# Side-chain swaps at an antibody–polymerase interface

The target is the beta-like region of a bacterial DNA polymerase.

Target sequence: MAEIAASIRNSVDLFLAAVKTSYPLTAAYLYGSYAKGTATPWSDIDLALILRTFLHDPYEDQVSLMRLAARIDDRIEPLPFTEDTFTPNNPLVYEIQRYGIPWHDESLASDKPRKISHV

Starting antibody Fv, with heavy (HC) and light (LC) chains each numbered sequentially: VH: EVQLVESGGGLVQPGGSLRLSCVASGLDFDKYAMSWVRQAPGKGLEWVSAISGKGDRSYYSDSVKGRFTISRDSSMNTLYLQMDSLRVEDTAVYFCARQLKEDKSELGETLPNFEYWGQGTLVTVSS VL: QSVVTQPPSVSAAPGQKVTISCSGGSFILEVSSVSWYQQLPGTAPKLLIYDNNKRPSGIPDRFSGSKSGTSATLDITGLQTGDEADYYCGTEDIIKGRAVFGGGTKLTVL

The predicted pose of the binder on its target:
Amino acid sequence: MAEIAASIRNSVDLFLAAVKTSYPLTAAYLYGSYAKGTATPWSDIDLALILRTFLHDPYEDQVSLMRLAARIDDRIEPLPFTEDTFTPNNPLVYEIQRYGIPWHDESLASDKPRKISHV
Amino acid sequence: EVQLVESGGGLVQPGGSLRLSCVASGLDFDKYAMSWVRQAPGKGLEWVSAISGKGDRSYYSDSVKGRFTISRDSSMNTLYLQMDSLRVEDTAVYFCARQLKEDKSELGETLPNFEYWGQGTLVTVSS
Amino acid sequence: QSVVTQPPSVSAAPGQKVTISCSGGSFILEVSSVSWYQQLPGTAPKLLIYDNNKRPSGIPDRFSGSKSGTSATLDITGLQTGDEADYYCGTEDIIKGRAVFGGGTKLTVL
Repeated sequence: MAEIAASIRNSVDLFLAAVKTSYPLTAAYLYGSYAKGTATPWSDIDLALILRTFLHDPYEDQVSLMRLAARIDDRIEPLPFTEDTFTPNNPLVYEIQRYGIPWHDESLASDKPRKISHV
Repeated sequence: EVQLVESGGGLVQPGGSLRLSCVASGLDFDKYAMSWVRQAPGKGLEWVSAISGKGDRSYYSDSVKGRFTISRDSSMNTLYLQMDSLRVEDTAVYFCARQLKEDKSELGETLPNFEYWGQGTLVTVSS
Repeated sequence: QSVVTQPPSVSAAPGQKVTISCSGGSFILEVSSVSWYQQLPGTAPKLLIYDNNKRPSGIPDRFSGSKSGTSATLDITGLQTGDEADYYCGTEDIIKGRAVFGGGTKLTVL
């Protein structure tokens, strides 16, 4: 995992934990400037969220996810996909699959040489 | 001066309908999300419904979803609550309330930051 | 059952301090801000505190709020007999997209 400030990691971990209470989240990817190492303090935290299914529809789910992000850290920009729509014939998905950084819970990162972060 | 005045309450039988109105005075009615909050006699506050400043998103508590419809009319500066299939449990004073902050992003409509309240209108559902 | 809980009553003497708590479950107060309302008998609620600790214009600084973790508090100092009222916390259940109120706390000034 690239060097990510602890406050940003805490925000993303809290956000994903909250998402998991209502959404069938299977994976998340960091993309955009934070994945490229070009982020500034004003940069969005771009997250692709891979759901087994949408709860309502892609638009309503994105609005709900953006509302949740705004309560936790308003830099978080969630973008939901299903496994069926997360395919490389979408140019953005191609970029995320090629250059995105999979986001892992600290407990799930035990197979990597990473320090455990606490919120 | 911001004022909210509710009307339309009254006595109605179970299964009946009422429409509540809340007339807002003051500029910028369309910039603010609005809510209905009710209070049964001797009980606490219960949030009922909210509507976005633009009127394009509506939110309901589980207790009223499918029976109540919130709406607004910008030309009349008026918030409405259409109440259908009324039950005895709907007996309460109904307040309209306006959000403290403008609804710019449409992300804050369900925050309970109500700076302005009407004095309420009583709805009694009884056979 | 309420998403957030408040003690049903509190009391203190004039001039004293009282603290009213508001406690929520996971992803309620950890995520969402808290408002506090005073309701005098027969009146509409009055906003005392918004965004955890901010006072609207006209609310004296003897009313203060705070939030930490899954709990929030309203502190009232220099109690006056006119402070005898019901007090409600309000927050958001962001997961369900709903505003919620606590059950209310009756303050008695003895």

Every structure and outcome here reflects how a predictive model sees the interface, and none comes from a laboratory measurement.

## 1. HC L107A

HC L107, in CDR-H3, rests against target M66 and R67 and forms a backbone hydrogen bond with target R71. With alanine in its place, the modelled interaction gets much weaker.

The mutant cannot be placed reliably on the target. Since alanine keeps the same backbone groups, the likely loss is leucine's nonpolar bulk. The starting sequence remains the working design.

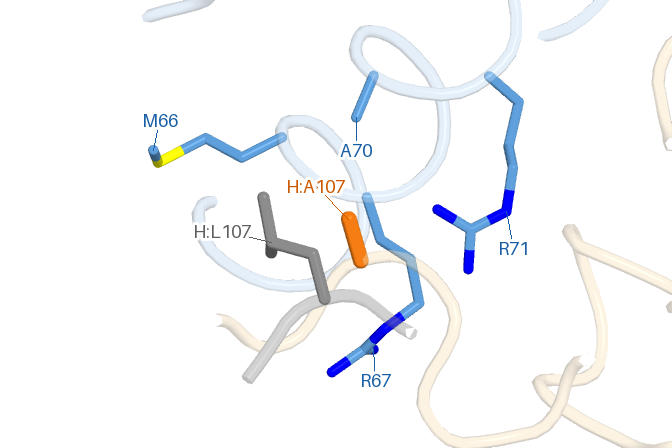
HC L107A overlaid on the earlier pose, with the old side chain gray, the new one orange and target M66, R67, A70 and R71 blue. Throughout, dashed lines are the polar contacts of just the one model drawn; a bond that most other predictions lack is treated as absent in the text.

## 2. HC Y59S

Serine replaces HC Y59, a CDR-H2 residue that lies against target R67 and hydrogen-bonds to it. Predicted binding is sharply reduced.

No dependable complex emerges. Serine retains a hydroxyl group, but probably lacks both the reach and the flat surface that tyrosine offers the arginine.

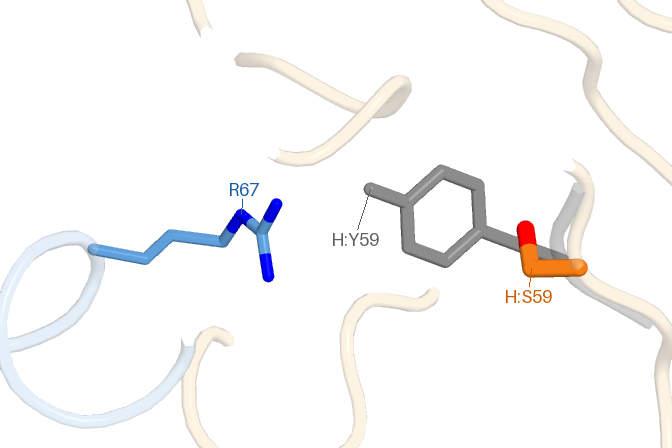
HC Y59S beside target R67, overlaid on the earlier pose.

## 3. HC Y59L and LC I95Y

This mutant puts leucine at HC Y59, the partner of target R67, and tyrosine at LC I95, which touches target A18 from CDR-L3. The pair greatly weakens the modelled interaction.

The binding geometry is uncertain. Leucine cannot supply the side-chain hydrogen bond, and the new ring may crowd the target helix, but the two effects cannot be separated.

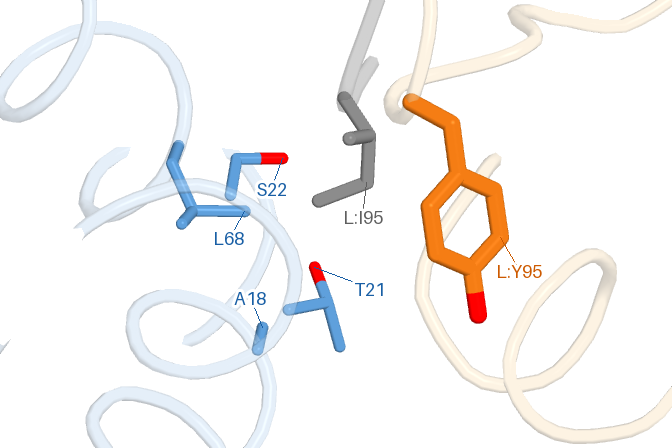
LC I95Y overlaid on the earlier pose near target A18, T21, S22 and L68.

## 4. HC L111V

HC L111 in CDR-H3 leans on target R71. Shortening it to valine reduces predicted binding.

The model settles on no clear arrangement. Valine branches closer to the backbone, so it may fall short of the arginine or alter the loop's shape.

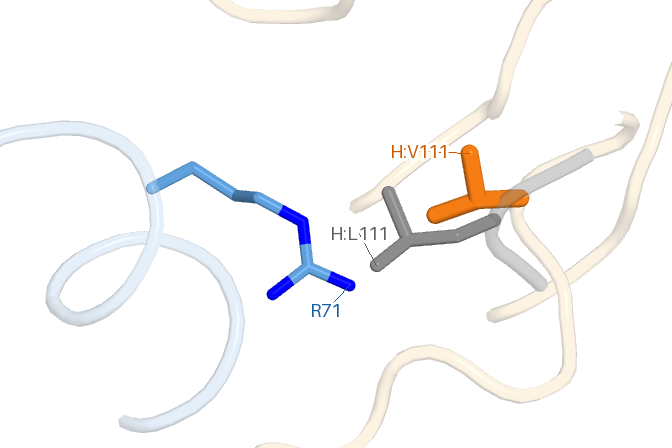
HC L111V next to target R71.

## 5. HC G108R and LC F27L

Arginine replaces HC G108, which grazes target R71 from CDR-H3. Leucine replaces LC F27, whose ring extends from CDR-L1 over target L14, A17, A18 and T21. The modelled interaction becomes far weaker.

With no trustworthy pose, the cause stays open. Added positive charge near target R71 and reduced coverage of the helix are both plausible.

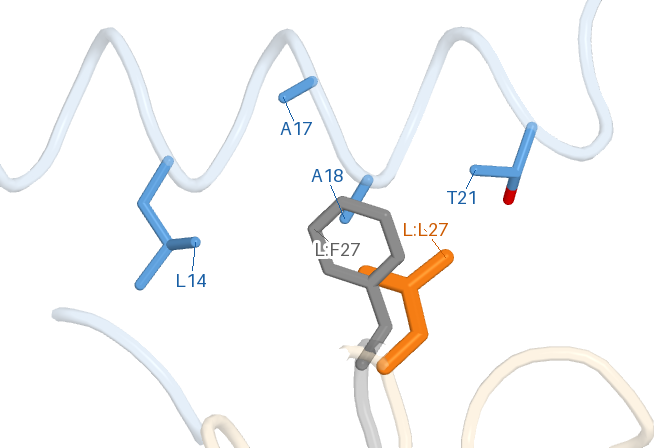
LC F27L overlaid on the earlier pose beside target L14, A17, A18 and T21.

## 6. HC Y59L and HC G108R

Two earlier swaps now meet, replacing the tyrosine bonded to target R67 and the glycine at the edge of target R71. Predicted binding is reduced.

Placement is again unreliable. The setback is smaller than in mutants 3 and 5, hinting that their LC swaps add damage, although neither HC swap is tested alone.

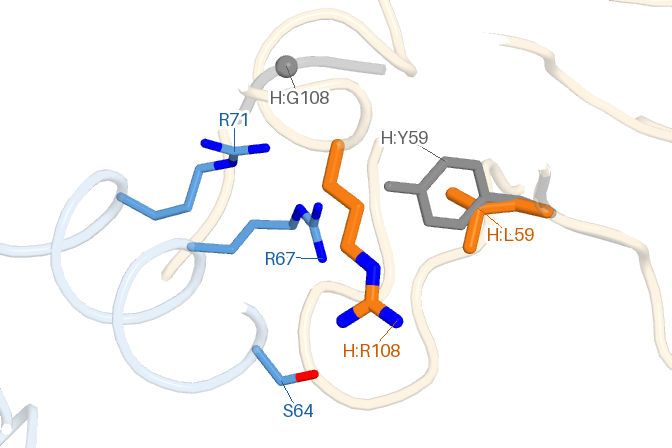
HC G108R and HC Y59L overlaid on the earlier pose with target S64, R67 and R71.

## 7. HC E109Q and HC L111Y

In CDR-H3, HC E109 forms a salt bridge with target R67, while HC L111 contacts target R71. Swapping them for glutamine and tyrosine, respectively, greatly reduces predicted binding.

The new contacts cannot be assigned with confidence. Glutamine removes a charge and tyrosine demands more room, but this mutant cannot show which matters.

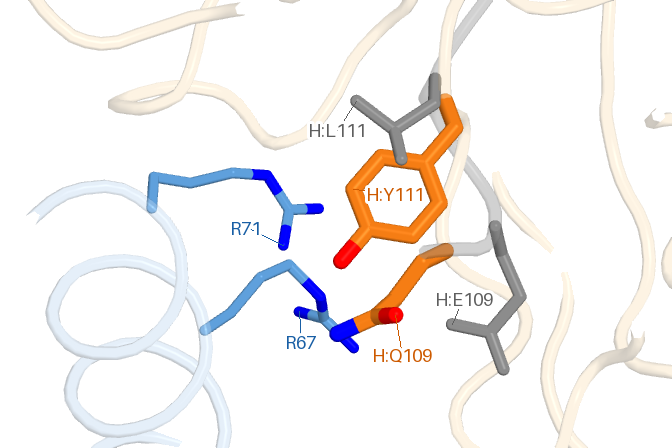
HC L111Y and HC E109Q overlaid on the earlier pose near target R67 and R71.

## 8. HC E109T

Here HC E109, the salt-bridge partner of target R67, changes alone to threonine. The modelled interaction gets stronger, and this mutant becomes the working design.

HC T109 hardly reaches target R67, but its neighbor HC T110 gains a hydrogen bond to it. Perhaps the shorter side chain lets the loop settle more favorably. The charge appears dispensable, which casts suspicion on HC L111Y in mutant 7 without proving it responsible.

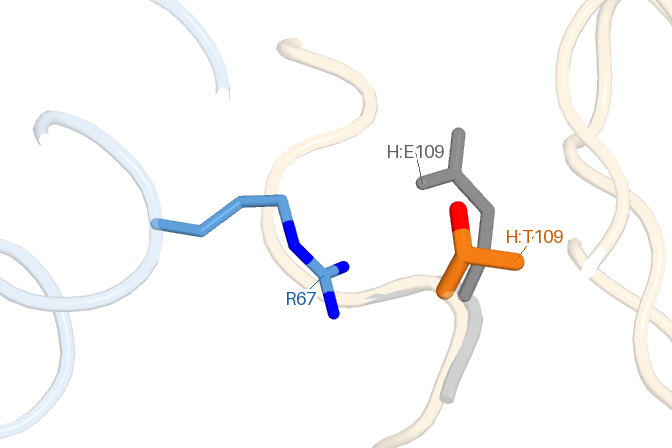
HC E109T beside target R67.

## 9. HC G108Y

Tyrosine replaces HC G108, which only brushes target R71. Predicted binding is greatly improved, and the swap joins HC E109T in the working design.

HC Y108 lies against target A70 and R71 and hydrogen-bonds to the backbone of A70. HC L107 also gains contact with target A70. LC V31 trades target L14 for R71, while HC L111 loses its contact with that arginine. The neutral ring probably fills unused space without the repulsion an arginine could bring.

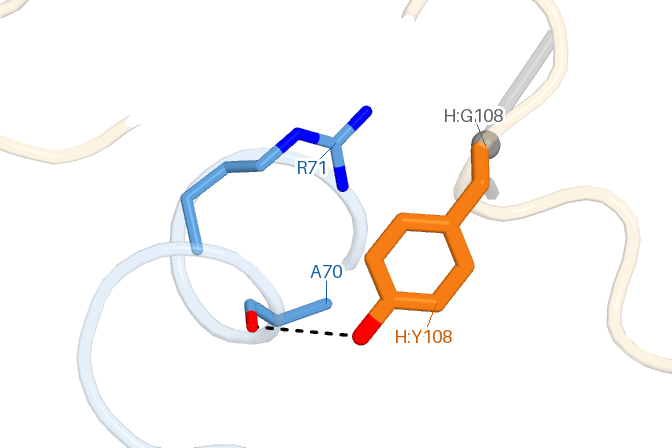
HC G108Y with target A70 and R71.

## 10. LC V31D

LC V31 in CDR-L1 sits against target R71 and I72. Aspartate here makes the modelled interaction much weaker, so the valine stays.

The pose shifts, and LC D31 meets target L68. New LC contacts form with target S22, Y23 and R67, but R67 loses its packing with HC Y59 and its hydrogen bond with HC T110, and LC F27 leaves target A17. Burying a carboxylate among nonpolar residues probably costs more than the nearby arginine can repay.

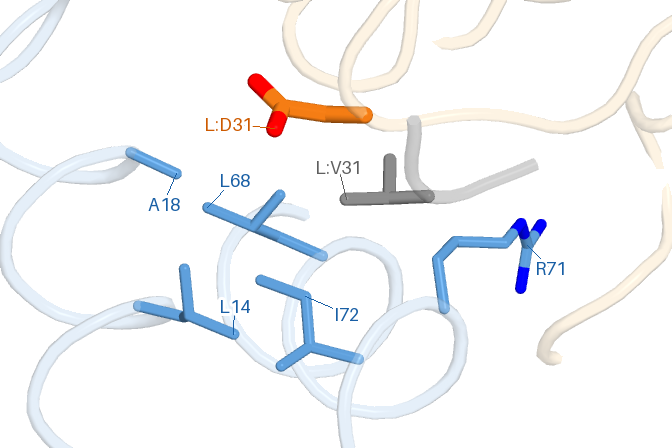
LC V31D among target L14, A18, L68, R71 and I72.

## 11. LC I94V and LC I95L

In CDR-L3, valine replaces LC I94, which touches target R67, L68 and R71, and leucine replaces LC I95, which touches target A18. Together they improve predicted binding, and both enter the working design.

LC V94 keeps the same neighbors, while LC L95 now reaches target V19, S22, Y23, S64 and L68. Both gain backbone hydrogen bonds to target R67, and LC V31 picks up target L14 and L68. In exchange, HC Y59 and HC L107 lose packing against target R67, as does HC Y108 against target A70. The reshaped loop may fit better between the target helices, though neither swap can take sole credit.

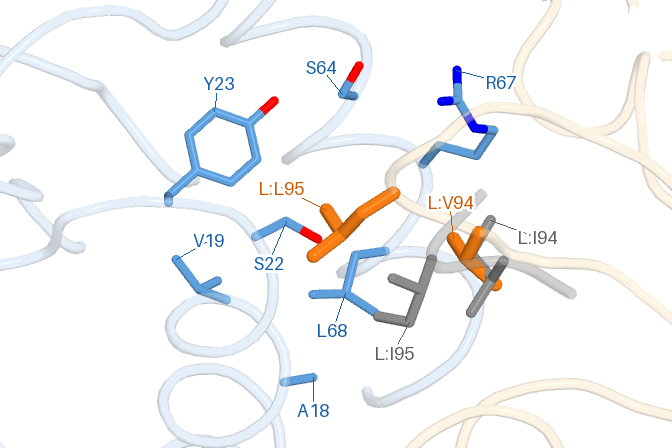
LC I95L and LC I94V with target A18, V19, S22, Y23, S64, R67 and L68.

## 12. HC R57Y and HC L107D

HC R57 in CDR-H2, which forms a salt bridge with target E60 and touches V63, becomes tyrosine. HC L107, now against target M66 and A70, becomes aspartate. Predicted binding falls steeply, and neither swap is kept.

HC Y57 retains target V63 and hydrogen-bonds to the target's own Y59, but the salt bridge is gone. HC D107 keeps target A70 and the backbone bond to R71, yet loses M66. Lost nonpolar packing would agree with mutant 1, although the missing charge pair may also contribute.

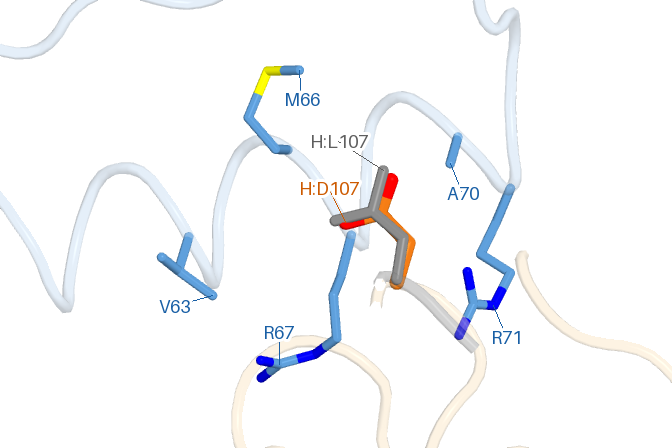
HC L107D near target V63, M66, R67, A70 and R71.

## 13. LC E92G

LC E92 in CDR-L3 forms a salt bridge with target R71. When it becomes glycine, the modelled interaction gets far weaker.

The prediction yields no reliable pose. Unlike the glutamate removed in mutant 8, this one seems important, though glycine could also loosen the loop.

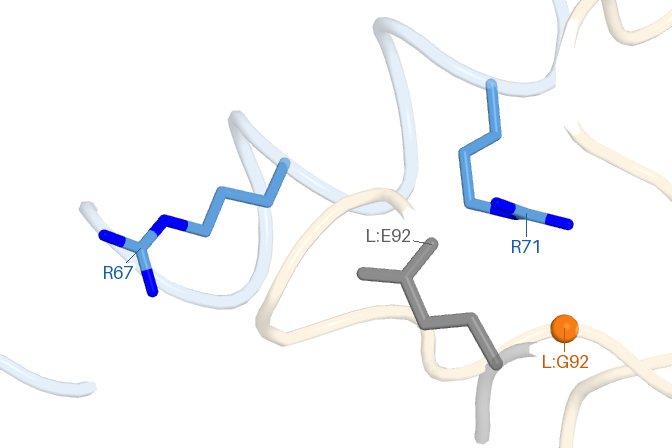
LC E92G beside target R67 and R71.

## 14. HC R57Y and LC F27G

Tyrosine again replaces HC R57, the partner of target E60 and V63, while glycine replaces the LC F27 ring covering target L14, A17, A18 and T21. Predicted binding is greatly reduced, leaving the working design as it stands.

HC Y57 touches only target V63, and LC G27 makes no lasting contact. HC Y108 regains packing and a hydrogen bond at target A70, evidently without compensating. Uncovering the helix is a likely cost, but HC R57Y may share the blame.

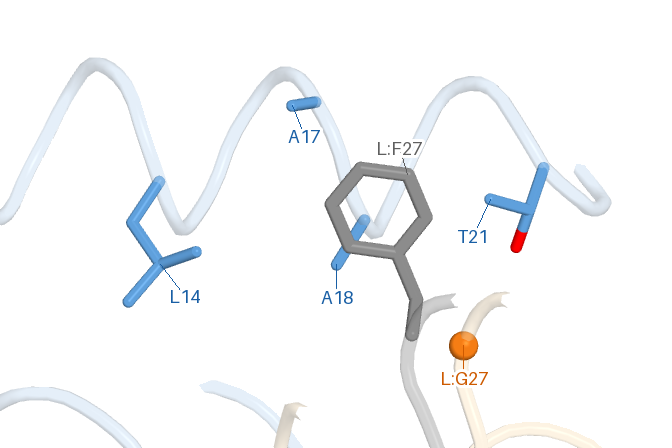
LC F27G with target L14, A17, A18 and T21.

## The final design and what the target favors

The best design is mutant 11, carrying HC G108Y, HC E109T, LC I94V and LC I95L. Its interface is confidently modelled, and predicted binding is much improved over the start.

Final sequence: VH: EVQLVESGGGLVQPGGSLRLSCVASGLDFDKYAMSWVRQAPGKGLEWVSAISGKGDRSYYSDSVKGRFTISRDSSMNTLYLQMDSLRVEDTAVYFCARQLKEDKSELYTTLPNFEYWGQGTLVTVSS VL: QSVVTQPPSVSAAPGQKVTISCSGGSFILEVSSVSWYQQLPGTAPKLLIYDNNKRPSGIPDRFSGSKSGTSATLDITGLQTGDEADYYCGTEDVLKGRAVFGGGTKLTVL

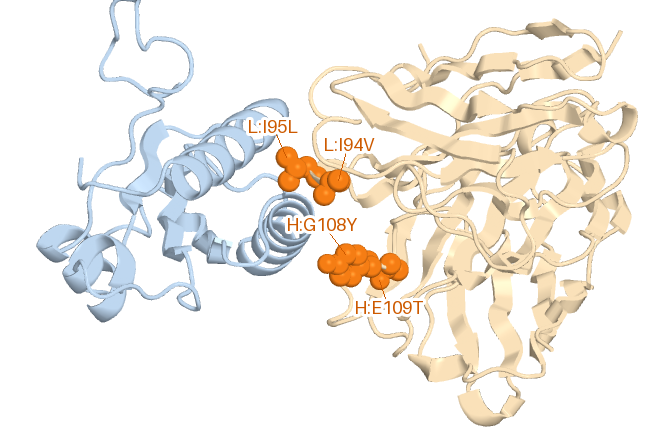
The final complex, with the target pale blue, the binder pale orange and side chains that differ from the start as orange spheres.

The predictions favor a binder that surrounds target R67 and R71 and covers the nonpolar helical surface nearby. At target R71, they favor an acidic partner at LC 92 and a neutral aromatic ring at HC 108. At target R67, they favor tyrosine at HC 59 and backbone hydrogen bonds from CDR-L3, with threonine preferred to a salt-bridging glutamate at HC 109.

Around these arginines, the preferred side chains are hydrophobic: leucine at HC 107, valine at LC 31, and the valine–leucine pair at LC 94 and 95. LC F27 over the helix and HC R57 opposite target E60 also appear worth keeping, although their evidence comes only from paired swaps.

The predictions disfavor trimming HC Y59, HC L107, HC L111 or LC E92, and placing aspartate against nonpolar patches. More tentatively, they also disfavor adding positive charge beside target R71.